The target, an immunoglobulin domain-containing protein from birds (Neognathae): MIISKAKTNGVIDQSPLSVIAQQGESINITCTLESAHEEIIFFKAHIQLEKLLHASSQKAVTISHAFANRLEFSNQEKELVITLHNLQKNDTDMYVCAAVLKNSLTMSESGTMVLVEGTVCLIRNN

The starting nanobody: QVQLQESGGGLVQPGGSLRLSCAASGTDVSRRTMGWYRQAPGKERELVASILRYGFPYYAESVEGRFTISRDNVKNTLYLQMNSLKPEDTAMYYCRDENTGSWGQGTQVTVSS

Predicted complex (target, then binder):
């Protein structure tokens, strides 16, 4: 049990903590903020360091080339849900939310570890 | 104790470049979220750039494409490379350890024609 969820100001609660997906599947990553935010950044942080999403209220949303047609998100009050579609093995990484509020940057303590497995025929056509 | 000391500020013409340094002790800049902030006269201190503990850089829109944040693990030093400087970049620049909230003393950057 992970009881050590941060309780500091500006904490982002990110879930799930980990997920195993099959190649071609989609997953949701949910980030809950304690307060309104000005900017949201979502990035890969372990195997590759790459910004995937940058959204603010004042500018167009930027999505990385690698996920241009494979990333959706919704931002409702204090909840950001990011959907990654059509996952591939090289999408295996740690995914992290960050937010900017009143000239301060905060980010998820935990992130989400995503493991994408190759297509395995575990069920035989018998 | 975290101690941060900025250097590299100065007077430069528009279009010029400067590299700011933030020498740190009592913290490991390679594993911490570190930030550069600036404060122009009569204005609030604002975030300019950050490097997250994973090494991912963040830039305020006003400096994106012109400024580059980086760090040197051996020297335990945070850098801000500032290119294509404009008069509106004139400010006192501060580095900050985002985990502790510790500030440096600042280094002045003045961009004037």

The site is mostly a face of strands, with nonpolar target residues I41, F43, V96, L105 and M107 near charged E39 and K51. The nanobody meets it mainly through CDR2. Numbering runs sequentially along each chain, without an antibody scheme. All structures and binding effects here come from computation, not experiment. Each variant is compared with the baseline, the leading design at that point.

Problem: Binder F56, in CDR2, lies against target F43, L49 and K51. What does F56D do?

Solution: It is expected to reduce affinity, so the baseline stays. The variant has no reliable placement on the target. Aspartate might seem to suit K51, but it probably pays too much to shed water beside F43 and L49.

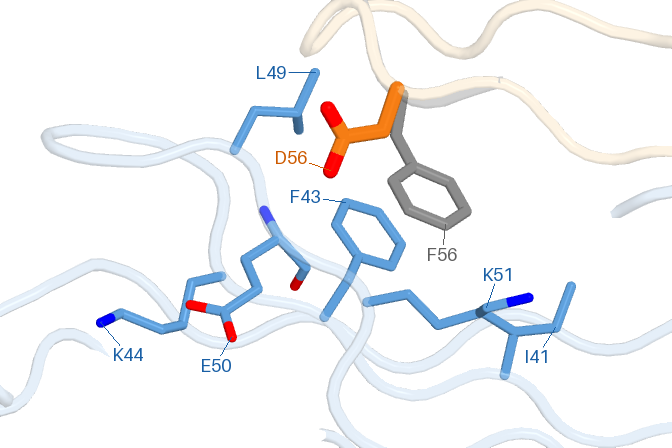
F56D laid onto the earlier pose near target F43, L49 and K51, with the old side chain gray, the new one orange and the target blue. The close-ups each come from a single predicted structure, whose polar contacts are dashed; only those that persist from model to model count as bonds in the text.

Problem: What about F56L, against the same three target residues?

Solution: This edit is expected to enhance affinity greatly and joins the baseline. Leucine keeps target F43 and L49 and drops K51, while binder Y58 gains target L105. A smaller, flexible hydrophobe may let the loop settle better.

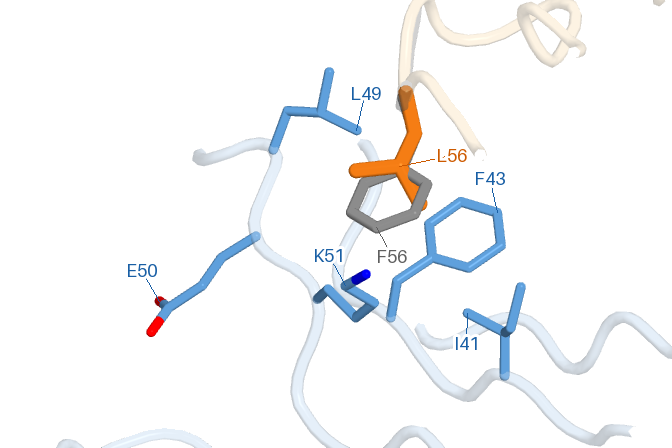
F56L beside target F43, L49 and K51.

Problem: Binder T100, in CDR3, has no lasting contact with the target. Does T100N matter?

Solution: Predicted affinity is essentially unchanged, and T100 stays. Asparagine finds no partner either.

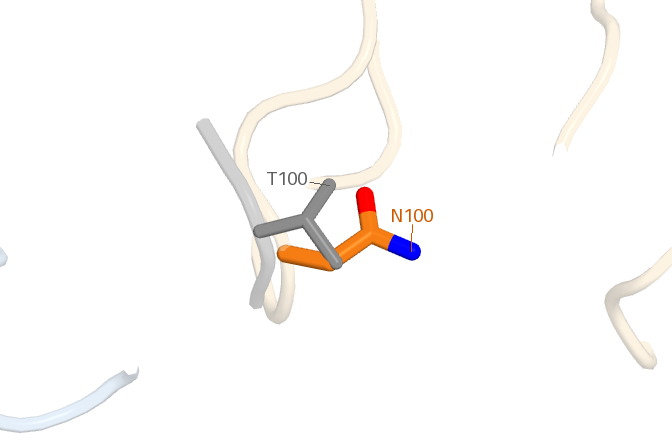
T100N, with no target residue close enough to draw.

Problem: Binder Y54, in CDR2, rests on target F43, A45, V96 and M107. How does Y54W fare?

Solution: The swap is expected to reduce affinity and is dropped. Tryptophan reaches the same residues, but binder R53 loses its contact with target M107 and its hydrogen bond to the E109 backbone. The larger ring may displace its neighbor.

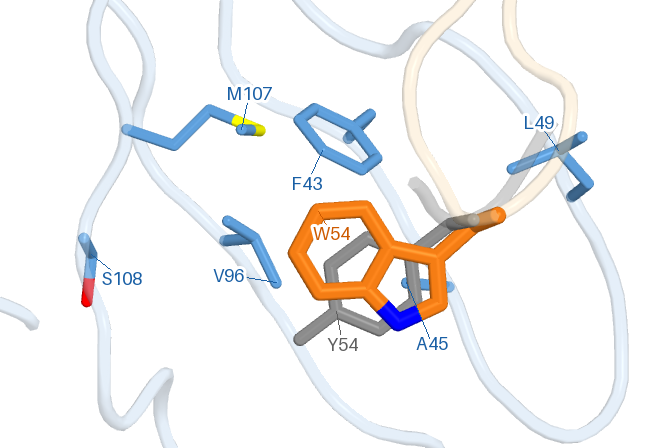
Y54W among target F43, A45, V96 and M107.

Problem: And Y54N, in that same nonpolar patch?

Solution: Asparagine is expected to reduce affinity sharply, so Y54 remains. No dependable binding mode emerges. A short amide probably leaves uncovered the surface that a ring shields.

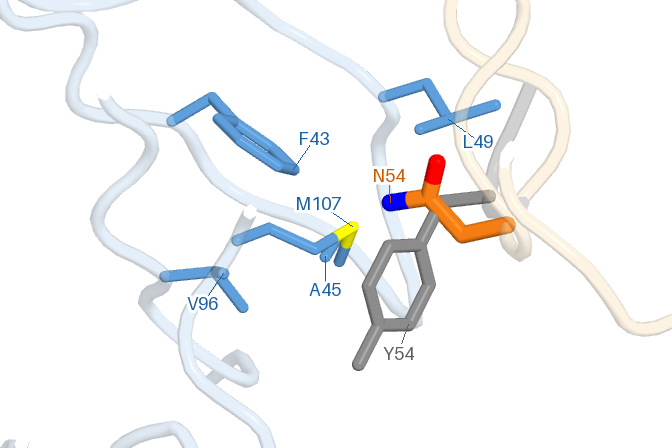
Y54N near target F43, V96 and M107.

Problem: Binder L56 touches target F43 and L49. What happens with its isomer, in L56I?

Solution: The baseline keeps leucine, since this edit is expected to reduce affinity. Isoleucine touches the same pair, so the contacts offer no explanation. Branching next to the backbone may suit the loop less well.

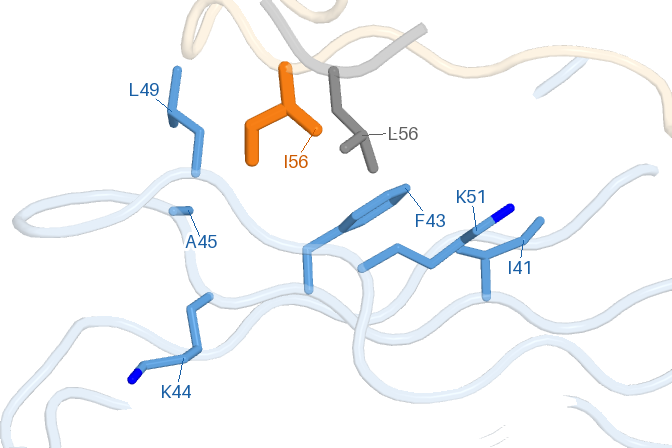
L56I beside target F43 and L49.

Problem: In CDR2, binder S50 grazes target L105, while Y54 covers the patch around target F43 and V96. What does S50Y/Y54F do?

Solution: The pair is expected to reduce affinity substantially and is discarded. The complex becomes uncertain. Tyrosine at 50 may crowd the interface, but neither edit is tested alone.

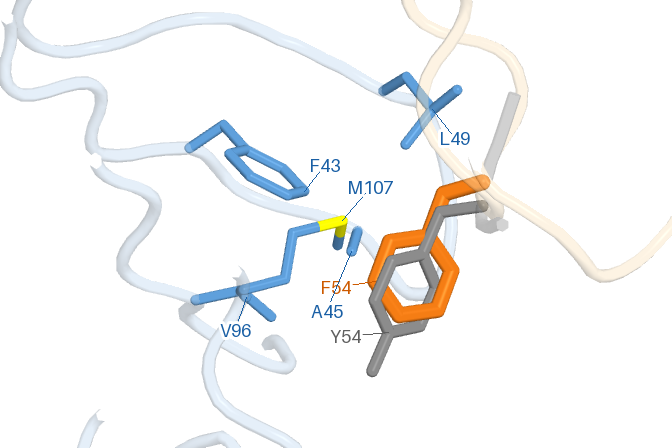
Y54F, one edit of the pair, near target F43, V96 and M107.

Problem: Binder S50 and E98, the latter in CDR3, both brush target L105. What comes of S50N/E98N?

Solution: Little change in affinity is expected, and the baseline stands. N50 contacts target L105 and hydrogen-bonds to its backbone, while N98 skims target S104. Binder E61 loses its packing against target K59, so gains and losses may cancel.

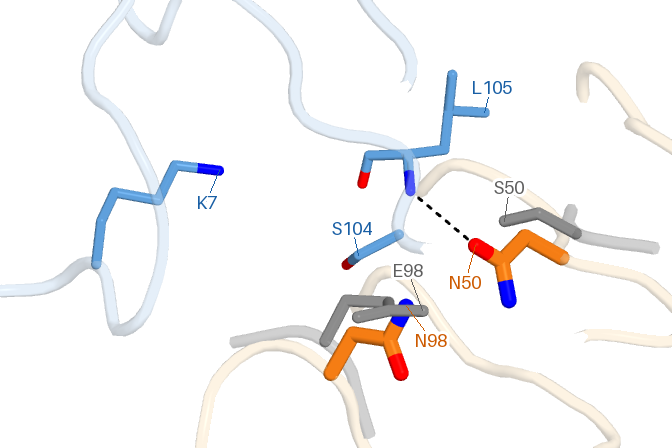
S50N/E98N near target S104 and L105.

Problem: Binder T33, in CDR1, lightly touches target L105 and M107. What is the effect of T33N?

Solution: It is expected to enhance affinity and is carried forward. N33 itself only brushes M107. Elsewhere, binder Y37 and E98 gain hydrogen bonds to target S104, and the binder's L47 backbone gains one to target N103. The benefit seems indirect, perhaps from closer seating against this edge.

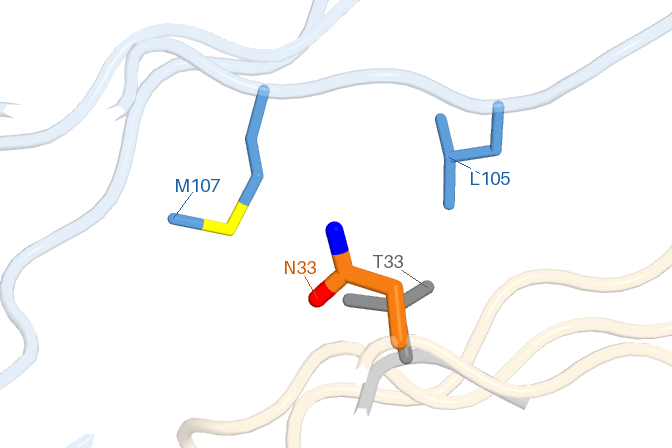
T33N near target L105 and M107.

Problem: Binder Y54 still meets target F43, A45, V96 and M107. How does Y54H compare?

Solution: Affinity is expected to stay about level, and tyrosine is retained. Histidine loses V96 but keeps the rest. With the tryptophan and asparagine results, this suggests that a single flat ring suits the spot.

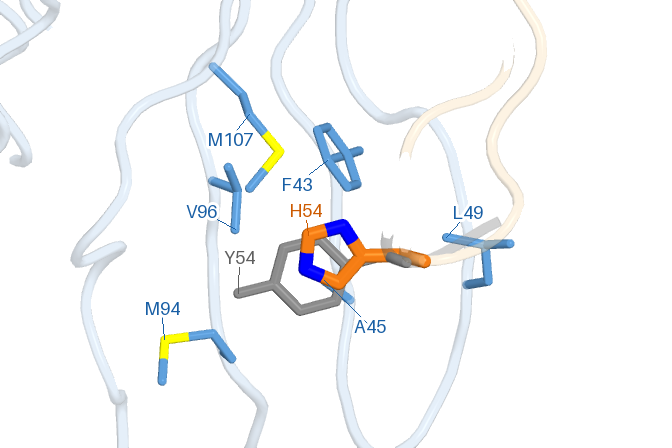
Y54H among target F43, A45, V96 and M107.

Problem: Binder G55, in CDR2, just reaches target L49. What does G55L bring?

Solution: Leucine is expected to reduce affinity heavily, so glycine stays. The variant cannot be placed with confidence. The turn may need backbone angles that favor glycine, or simply lack room.

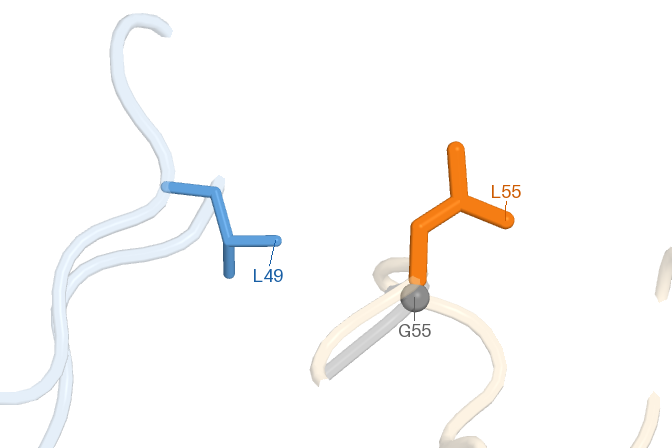
G55L beside target L49.

Problem: In CDR2, binder L52 contacts target F43, L105 and M107, while R53 lies along M107 and hydrogen-bonds to the target's E109 backbone. What about L52W/R53Y?

Solution: Together they are expected to reduce affinity severely, and neither is kept. No trustworthy arrangement appears. Tryptophan may be too bulky, or tyrosine may forfeit arginine's hydrogen bond; the pair cannot tell us which.

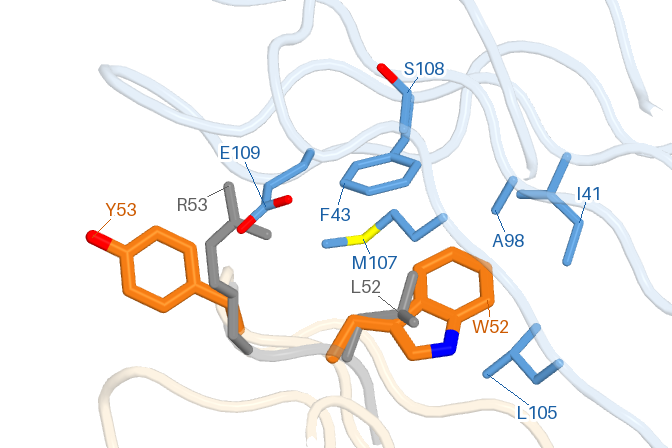
L52W/R53Y near target F43, L105, M107 and E109.

Problem: Binder R32, in CDR1, makes no persistent target contact. What changes with R32S?

Solution: The prediction is for similar affinity, leaving the baseline as it is. Serine also stays clear of the target. Binder Y37 trades target S104 for the N103 backbone, while hydrogen bonds from binder E98 to S104 and from the binder's R45 backbone to N103 disappear. These edge bonds may individually count for little.

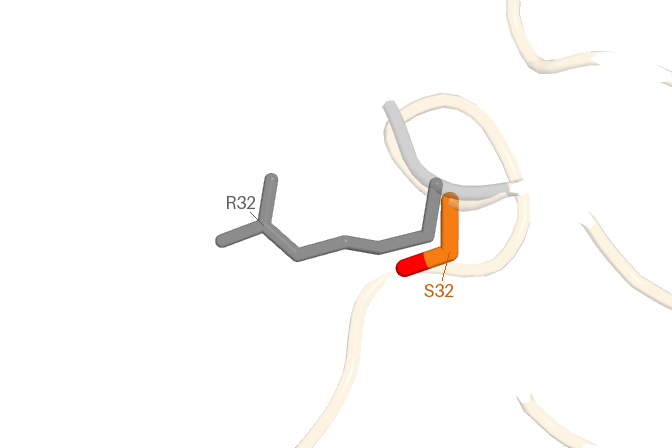
R32S, with no target residue in drawing range.

Problem: Binder L56 sits against target F43 and L49, while Y58 hydrogen-bonds to target E39 and touches V100 and L105. How does L56V/Y58K fare?

Solution: This combination is expected to reduce affinity by a wide margin and is set aside. Its position on the target is unresolved. Lysine could pair with E39 but lacks tyrosine's broad face, and valine is short and branches like isoleucine. Either edit could be responsible.

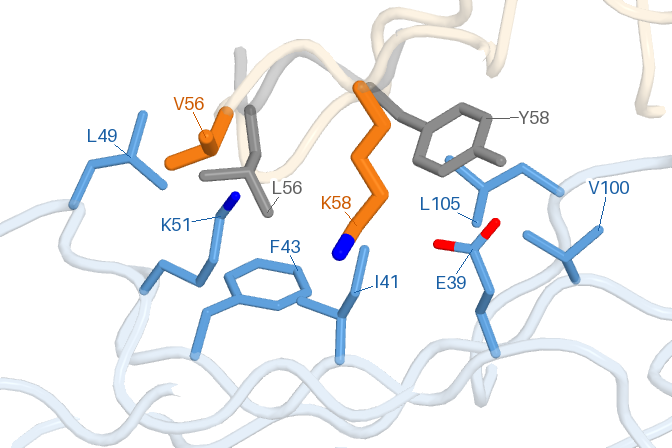
L56V/Y58K laid onto the earlier pose near target E39, F43, L49 and V100.

Problem: Binder L52 bridges target F43, L105 and M107. What does L52I do?

Solution: Even this conservative edit is expected to reduce affinity greatly, so it is not adopted. Isoleucine loses L105 and the nanobody shifts, breaking framework hydrogen bonds to target N103 and S104. Reaching L105 from here may help set the whole orientation.

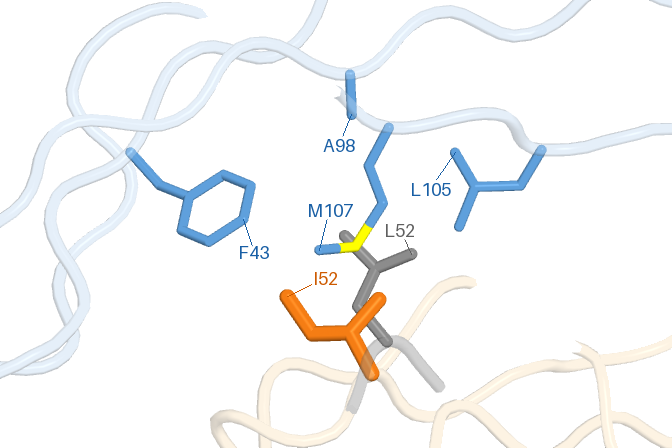
L52I near target F43, L105 and M107.

Problem: Binder S50 now rests against target L105, which L52 touches along with F43 and M107. What follows from S50G/L52F?

Solution: The pair is expected to enhance affinity and becomes the baseline. F52 keeps L105 and M107, exchanging F43 for target I41 and A98, while G50 only skims L105. Binder L47 gains L105 and Y37 moves its hydrogen bond from S104 to the N103 backbone, though the binder's R45 and L47 backbones lose their bonds to N103. Glycine may make room for the ring, but the credit belongs to both edits together.

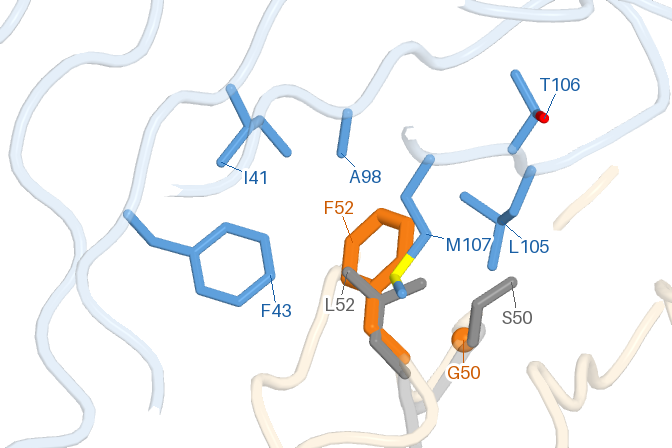
S50G/L52F among target I41, A98, L105 and M107.

The best design overall carries T33N/S50G/L52F/F56L, with a confidently modelled interface and far higher predicted affinity than the start: QVQLQESGGGLVQPGGSLRLSCAASGTDVSRRNMGWYRQAPGKERELVAGIFRYGLPYYAESVEGRFTISRDNVKNTLYLQMNSLKPEDTAMYYCRDENTGSWGQGTQVTVSS

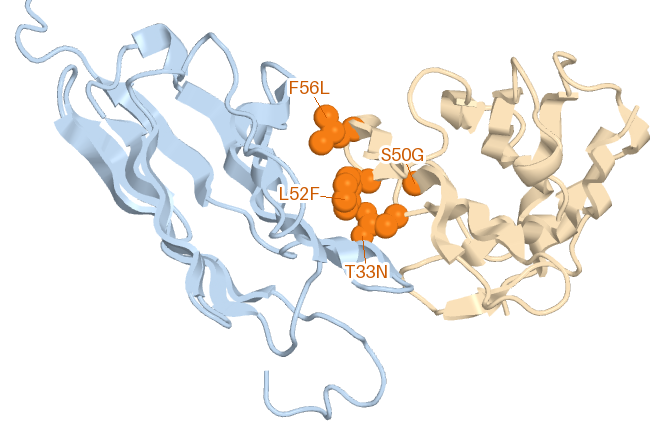
The final complex, with the target pale blue, the binder pale orange and side chains that differ from the start as orange spheres.

For this target, the predictions favor a closely fitted, largely hydrophobic CDR2. Binder position 52 does best as phenylalanine, paired with G50, spanning target I41, A98, L105 and M107. Position 54 prefers a single ring, tyrosine or histidine, over target F43 and M107, followed by glycine at 55. Position 56 favors leucine against target F43 and L49.

Around that core, binder R53 and Y58 combine nonpolar contact with hydrogen bonds to the target's E109 backbone and E39, though neither is edited alone. Asparagine is favored over threonine at binder 33, apparently helping the nanobody meet the edge around target N103, while positions 32 and 100 tolerate the swaps tried.

The predictions argue against isoleucine at 52 or 56, aspartate at 56, asparagine or tryptophan at 54, and bulk at 55. Shape appears to matter as much as hydrophobicity here, since even an isomer of leucine lowers predicted affinity.